The target is a bacterial transcriptional activator domain-containing protein from Brevibacillus.

Target sequence: MCRGNQKCSQYIRALRRMYRLFRMGGNAVLAAGSLQRILAIAPESETDGRELIELHLEAGNCNEALRVYWQLEQFIRDELGVAMEEEAVRLYQQMRHQG

Starting minibinder: MSEEEEEEEEEEANLTPGERAELERMVSEAFERLIEIFVEGQADGLSKKEIKKKLKDYFKEVKKKLASRKYKKALDAFVEELMEDLD

This is the structural model for those sequences.
């Protein structure tokens, strides 16, 4: 049904604007919450997943960042049958050097 | 640094962790309610004028309850962006 897909797309776009406002305002907790809501709707989004990983890294939460990466990788590999994007892999490598 | 930015930083610095968490919950709820009004209004076929009025009316009520100047400014900016998206 096109109505449900349009509603989800509108929610995601609005959540990204919310994310940007919190990110620019320096509130990492609310920014991360916005991205978590997006990933619940669109778990395949490497762009939003990468941003969440970066926020966790900035907060010193390496375990949470790794969990986000592996959840995203599991979905991308298992459901879509493709490799993770280069930018996400680079962030994963960064997490391992910090940890 | 402007006086406004100093006041906003002092405002946050004076909060206990519990007060900060409660403020953050109120702010998240407000943003999510604005998103619901925006998305559901369009899905329900409300006019742009009706949706804008609902957004502004809700924001007025939030301003009465929210004790943070920083987040009132963030909510105001978000309402403006949502209204621009309707145009």
């Amino acid at each position: 049904m096109c109505r449900g897909n349009q509603k989800c797309s509108q929610y995601i776009r609005a959540l990204r604007r919310m994310y940007r406002l919190f990110r620019m305002g320096g509130n990492a907790v609310l920014a991360a919450g916005s991205l978590q809501r997006i990933l619940a709707i669109a778990p395949e989004s490497e762009t939003d997943g990468r941003e969440l990983i970066e926020l966790h890294l900035e907060a010193g939460n390496c375990n949470e960042a790794l969990r986000v990466y592996w959840q995203l990788e599991q979905f991308i590999r298992d459901e879509l049958g493709v490799a993770m994007e280069e930018e996400a892999v680079r962030l994963y490598q960064q997490m391992r050097h910090q940890g | 640094m402007s006086e406004e930015e100093e006041e906003e930083e002092e405002e946050e610095a004076n909060l206990t962790p519990g007060e900060r968490a409660e403020l953050e919950r109120m702010v998240s709820e407000a943003f999510e309610r604005l998103i619901e009004i925006f998305v559901e209004g369009q899905a329900d076929g409300l006019s742009k004028k009706e949706i804008k009025k609902k957004l502004k009316d809700y924001f007025k009520e939030v301003k009465k309850k929210l004790a943070s100047r920083k987040y009132k400014k963030a909510l105001d900016a978000f309402v403006e962006e949502l209204m621009e998206d309707l145009d």

All structures and binding effects here are predicted by computer, and none is measured in a lab.

The first variant changes the binder's phenylalanine 31 to methionine and valine 39 to leucine, both in helix 2. Phe31 rests against target Met18, Leu21 and Phe22, and Val39 against target Lys7, Gln10 and Tyr11. Predicted affinity goes down, so the starting design remains the running best. Met31 loses target Leu21, and Leu39 keeps only target Tyr11. Both replacements are still hydrophobic, which suggests that shape matters, though their effects can't be separated.

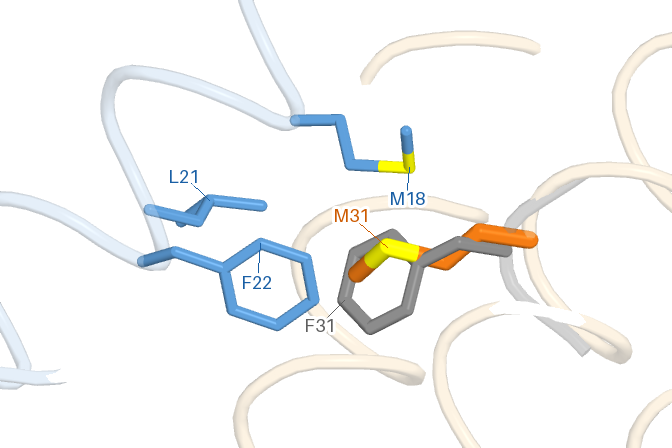
Phenylalanine 31 to methionine beside target Met18, Leu21 and Phe22, with the old side chain gray, the new one orange and target residues blue. Each close-up shows one of several predicted models, with close polar atoms joined by dashes; only those that persist from model to model count as bonds in the text.

Next come glutamate 32 to asparagine, glutamine 42 to asparagine and alanine 43 to valine in helix 2, plus phenylalanine 78 to threonine in helix 4. Glu32 forms a salt bridge with target Arg37, Gln42 grazes target Gln10, Ala43 has no regular partner, and Phe78 covers target Arg17, Met18 and Leu21. Set against the running best, predicted affinity comes out far behind. No reliable bound arrangement emerges. Trading a large ring for a small polar group at 78 is one plausible cause.

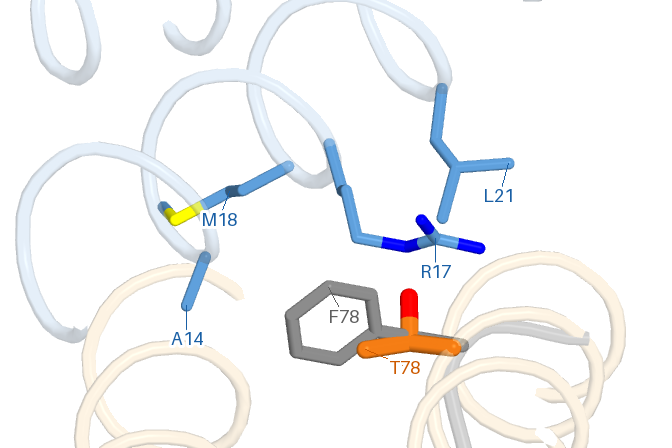
Phenylalanine 78 to threonine, overlaid on the earlier design's pose, with target Arg17, Met18 and Leu21.

Phenylalanine 31 to isoleucine, on its own, replaces the ring lying on target Met18, Leu21 and Phe22. In the model, this strongly disfavors binding. The binder's placement becomes uncertain. Isoleucine branches close to the backbone and probably cannot cover the same hydrophobic patch.

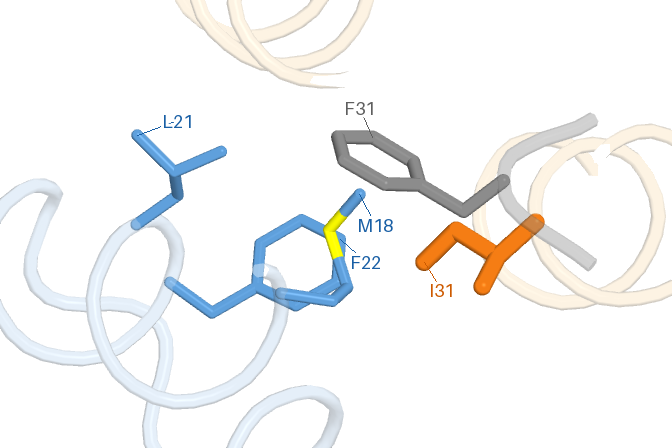
Phenylalanine 31 to isoleucine, with target Met18, Leu21 and Phe22.

Another variant combines glutamate 24 to arginine, phenylalanine 31 to leucine, aspartate 44 to serine and glutamate 81 to aspartate. In helix 2, Glu24 leans on target Val29 and Leu30, Phe31 occupies its hydrophobic patch, and Asp44 makes no lasting contact. In helix 4, Glu81 pairs with target Arg17. The prediction amounts to a setback. There is no trustworthy pose to inspect, but the lost ring and the shorter acid could both contribute.

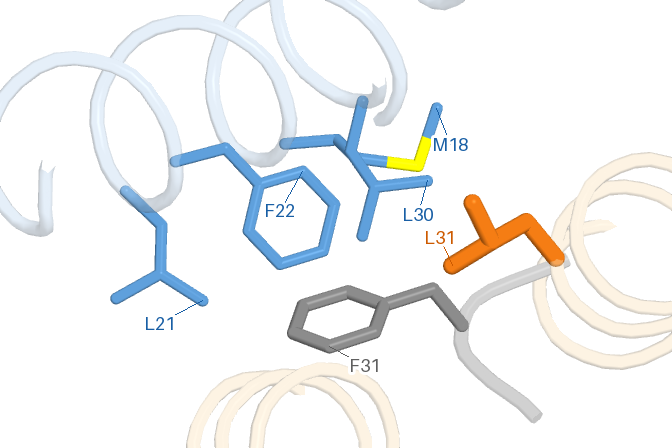
Phenylalanine 31 to leucine, with target Met18, Leu21, Phe22 and Leu30.

Now take glutamate 22 to lysine with glutamate 36 to aspartate, both in helix 2. Glu22 has no stable target contact, and Glu36 only brushes target Tyr11. With these applied, binding is predicted to be enhanced, and the variant becomes the running best. Asp36 hydrogen-bonds to target Tyr11, while Lys22 stays out of the interface. The shorter acid may position its carboxylate better, although an indirect contribution from Lys22 remains possible.

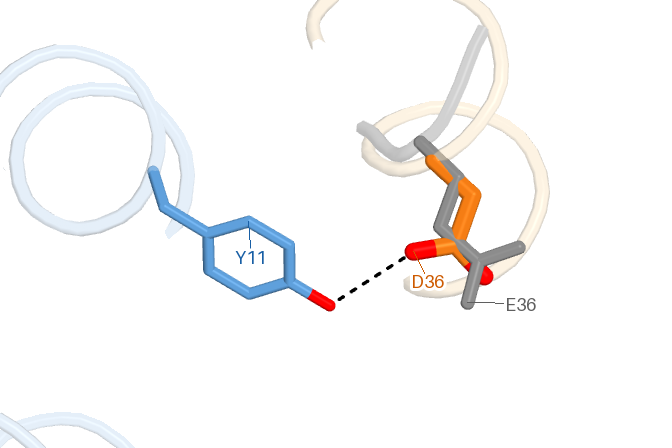
Glutamate 36 to aspartate, with target Tyr11.

Phenylalanine 31 to leucine returns alone, again replacing the ring on target Met18, Leu21 and Phe22. The computed result is weaker binding. Leu31 keeps two of these partners but misses target Leu21, as methionine does. Elsewhere, binder Glu24, Val27 and Phe78 each lose a contact, while Glu32 and Asp85 gain packing. The ring seems to provide reach and to help seat its neighbors.

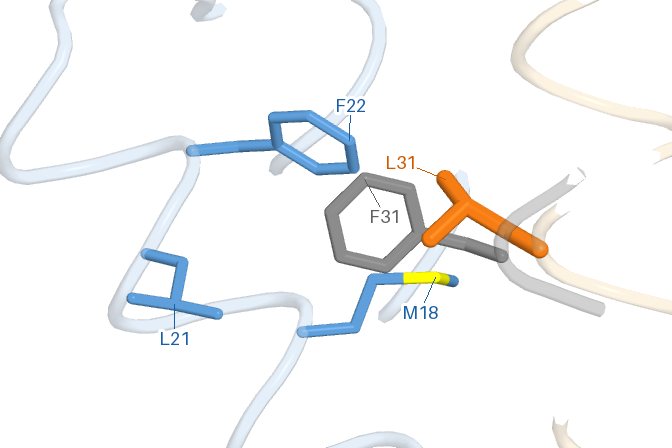
Phenylalanine 31 to leucine as a single mutation, with target Met18, Leu21 and Phe22.

Glutamate 40 to arginine reverses a helix 2 charge that lightly touches target Lys7. Affinity is predicted to drop. Arg40 finds no steady partner, and the hydrogen bond from binder Asp36 to target Tyr11 disappears. Repulsion from the lysine may be unsettling this end of the helix.

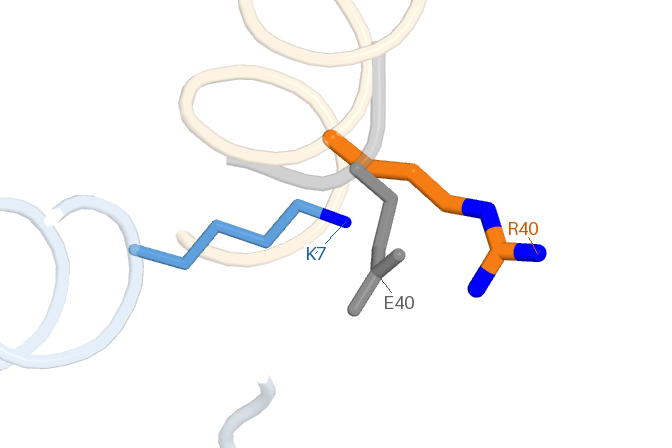
Glutamate 40 to arginine, with target Lys7.

Glutamine 42 to glutamate alters a side chain that, in the running best, hydrogen-bonds to target Gln10. Its modelled affinity comes out far behind, and the complex has no dependable geometry. Glutamate has nearly the same shape but is charged and cannot donate a hydrogen bond. That may matter, though one contact hardly explains so large a change.

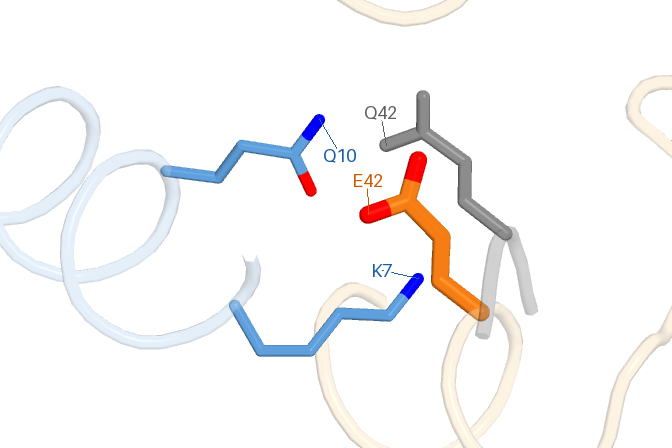
Glutamine 42 to glutamate, with target Lys7 and Gln10.

The next variant carries glutamate 32 to aspartate, alanine 43 to phenylalanine, phenylalanine 78 to tryptophan and glutamate 81 to arginine. Glu32 and Glu81 form salt bridges with target Arg37 and Arg17 respectively, Ala43 skims target Lys7, and Phe78 lies over target Arg17, Met18 and Leu21. Together, the mutations heavily disfavor binding in the prediction. The docking is unresolved. Arg81 would put like charges together, and either bulky ring could crowd the interface.

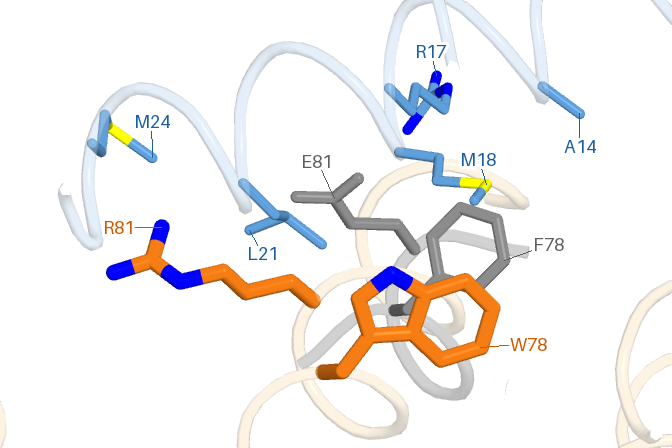
Phenylalanine 78 to tryptophan and glutamate 81 to arginine, overlaid on the earlier pose, with target Arg17, Met18 and Leu21.

Tyrosine 71 to histidine and glutamate 81 to valine both fall in helix 4. Tyr71 hydrogen-bonds to Asn27 in a target loop and touches target Leu30, while Glu81 pairs with target Arg17. The predicted verdict is a major setback, with no convincing pose. Histidine may be too short to stand in for tyrosine, and valine cannot form a salt bridge.

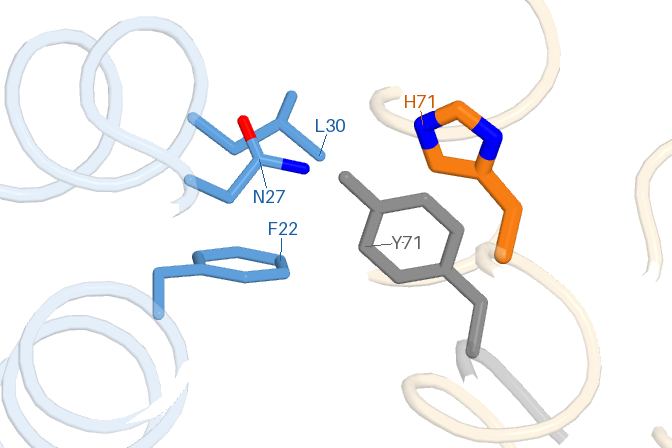
Tyrosine 71 to histidine, with target Phe22, Asn27 and Leu30.

Then come valine 27 to threonine, glutamate 32 to lysine, alanine 43 to leucine and aspartate 85 to asparagine. Val27, in helix 2, contacts target Phe22 and Leu30, and Ala43 just reaches target Lys7. Glu32 pairs with target Arg37, and Asp85, in helix 4, with target Arg17. Binding is expected to be sharply reduced. The model cannot place this binder with confidence. Removing two acids and setting a lysine by an arginine probably spoils the charge match.

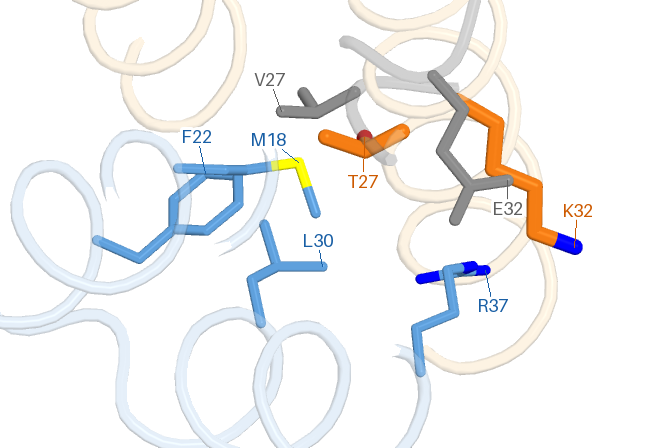
Glutamate 32 to lysine and valine 27 to threonine, with target Phe22, Leu30 and Arg37.

Isoleucine 35 to methionine changes a helix 2 residue nestled against target Tyr11, Ala14 and Leu15. The calculation gives much weaker binding. Met35 keeps all those partners, while binder Glu32 adds packing on target Arg37 and binder Asp85 gains a salt bridge to target Arg13. The contacts therefore don't explain the loss. Perhaps the stiffer, branched isoleucine fits more snugly.

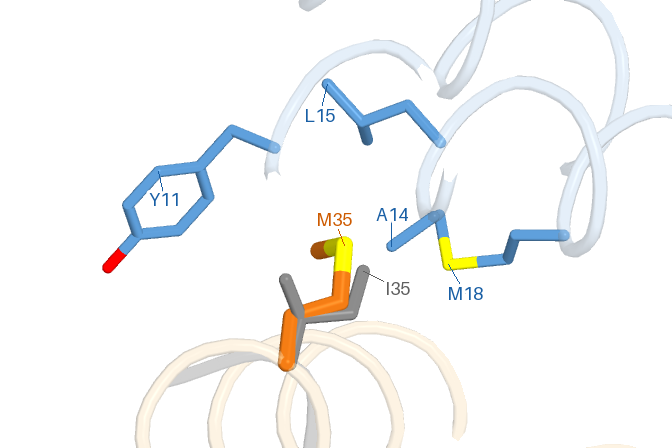
Isoleucine 35 to methionine, with target Tyr11, Ala14, Leu15 and Met18.

Glutamate 32 to leucine removes the acid that pairs with target Arg37. Predicted affinity goes up, making this the running best. Leu32 packs against that same arginine. Arginine has a hydrocarbon stem beneath its charged tip, and covering it may be worth more than a salt bridge that competes with water. This fits the earlier variants with asparagine, aspartate and lysine here, though each carries other mutations.

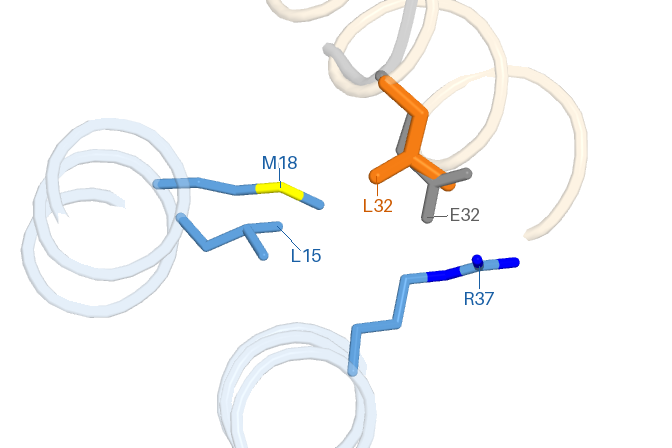
Glutamate 32 to leucine, with target Leu15, Met18 and Arg37.

A further variant makes glutamate 6 to alanine, phenylalanine 31 to glutamine, tyrosine 58 to leucine and aspartate 85 to glutamate. Glu6 in helix 1 and Tyr58 in helix 3 have no steady target partners. Phe31 sits on target Met18, Leu21 and Phe22, and Asp85 pairs with target Arg17. Predicted affinity falls far behind the running best, and no clear binding mode appears. A polar amide on the hydrophobic patch is the main suspect, given the other results at 31.

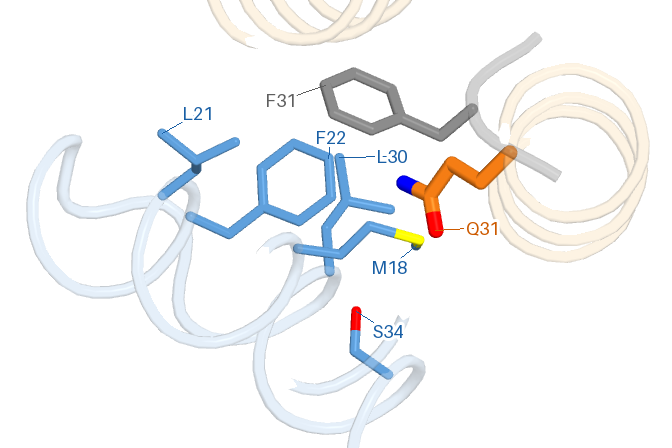
Phenylalanine 31 to glutamine, with target Met18, Leu21 and Phe22.

Isoleucine 35 to phenylalanine and valine 39 to phenylalanine arrive with alanine 74 to aspartate and aspartate 85 to glycine. Ile35 and Val39 flank target Tyr11, Ala74 in helix 4 grazes target Leu21, and Asp85 pairs with target Arg17. This set is modelled to disfavor binding strongly, leaving the pose uncertain. The rings may be too bulky, Asp74 brings charge near a hydrophobic residue, and glycine gives up the salt bridge.

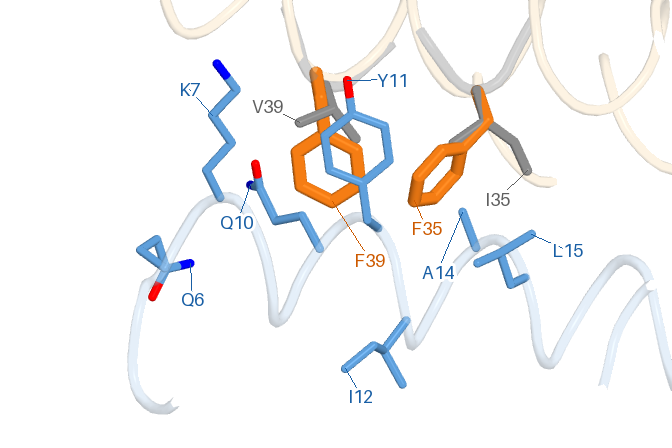
Isoleucine 35 and valine 39 to phenylalanine, overlaid on the earlier pose, with target Lys7, Gln10, Tyr11, Ala14 and Leu15.

Next are glutamate 24 to arginine, valine 27 to isoleucine, phenylalanine 78 to valine and glutamate 81 to phenylalanine. Glu24 touches target Val29 and Leu30, and Val27 touches target Phe22. Phe78 spans target Arg17, Met18 and Leu21, with Glu81 bridging to that arginine. In sum, the prediction is a large setback, without a credible pose. Helix 4 loses both its ring at 78 and an acid, which could loosen its hold around target Arg17.

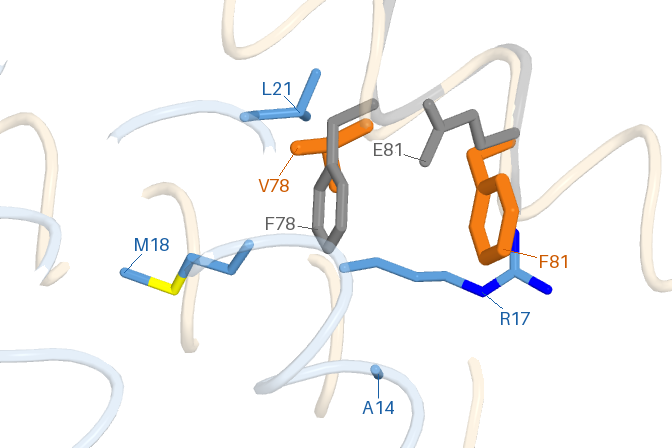
Phenylalanine 78 to valine and glutamate 81 to phenylalanine, overlaid on the earlier pose, with target Arg17, Met18 and Leu21.

Valine 27 to threonine reappears with serine 28 to glutamate, phenylalanine 59 to leucine and alanine 77 to glutamine. Val27 contacts target Phe22, and its neighbor Ser28 barely reaches target Met18 and Leu30. Phe59 in helix 3 and Ala77 in helix 4 make no consistent target contact. Binding is predicted to be enhanced, and all four carry into the running best.

Glu28 lies along target Leu30 and forms a salt bridge with target Arg37. Thr27 touches target Phe22 and Leu30, Gln77 reaches target Leu21, and Leu59 stays off the interface. Binder Glu81 adds packing on target Arg17, while Glu24 loses target Leu30. Giving target Arg37 an acid as well as Leu32 plausibly helps, but no mutation is tested alone.

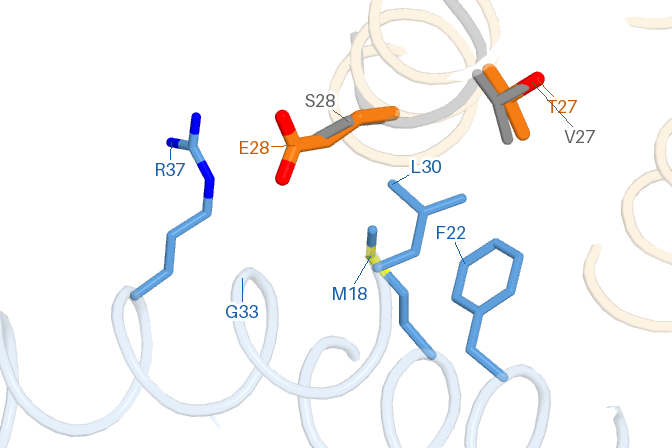
Serine 28 to glutamate and valine 27 to threonine, with target Met18, Phe22, Leu30 and Arg37.

Leucine 15 to methionine, in a binder loop, is paired with leucine 23 to valine in helix 2. Neither leucine has a steady target contact. Computed binding is essentially unaltered, so the running best stays. The replacements also remain outside the interface, which probably explains the small effect. Binder Glu24 trades target Val29 for Leu30, and Thr27 loses target Leu30.

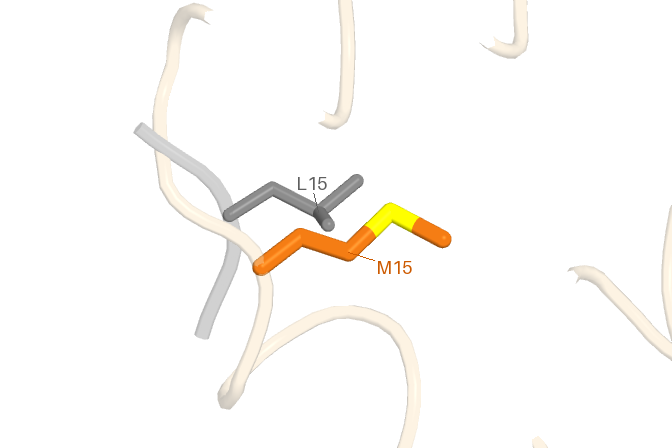
Binder leucine 15 to methionine, with no target residue close enough to draw.

The best design overall carries Lys22, Thr27, Glu28, Leu32, Asp36, Leu59 and Gln77. It has a confidently modelled interface and is predicted to bind far better than the start.

Final sequence: MSEEEEEEEEEEANLTPGERAKLERMTEEAFLRLIDIFVEGQADGLSKKEIKKKLKDYLKEVKKKLASRKYKKALDQFVEELMEDLD

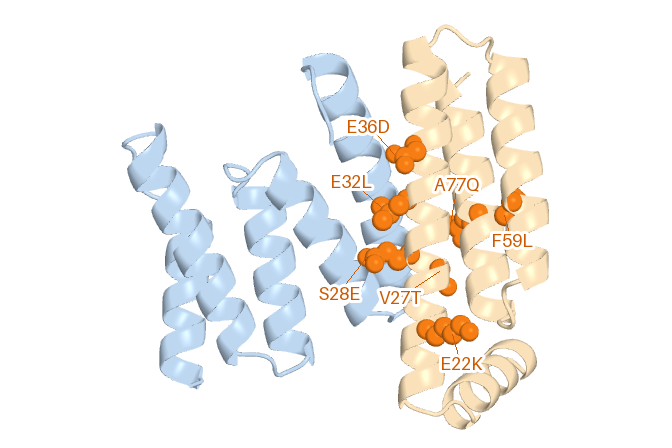
The final complex, with the target pale blue, the binder pale orange and side chains that differ from the start as orange spheres.

The predictions favor a closely fitted hydrophobic center on binder helices 2 and 4. Position 31 wants phenylalanine against target Met18, Leu21 and Phe22, and position 35 prefers isoleucine to methionine against target Tyr11, Ala14 and Leu15. Val39, Tyr71 and Phe78 also look worth keeping, though they change only in combinations.

Around that center, the models favor acids facing the target's basic residues: Glu28 at target Arg37, Glu40 at target Lys7, and Glu81 and Asp85 at target Arg17. Leucine beats glutamate at 32, where it packs on target Arg37. Asp36 and Glu40 supply hydrogen bonds to target Tyr11, and neutral glutamine is preferred to glutamate at 42. The predictions argue against giving up the ring at 31, placing positive charges opposite the target's lysine and arginines, and assuming that one hydrophobic side chain can replace another in the center.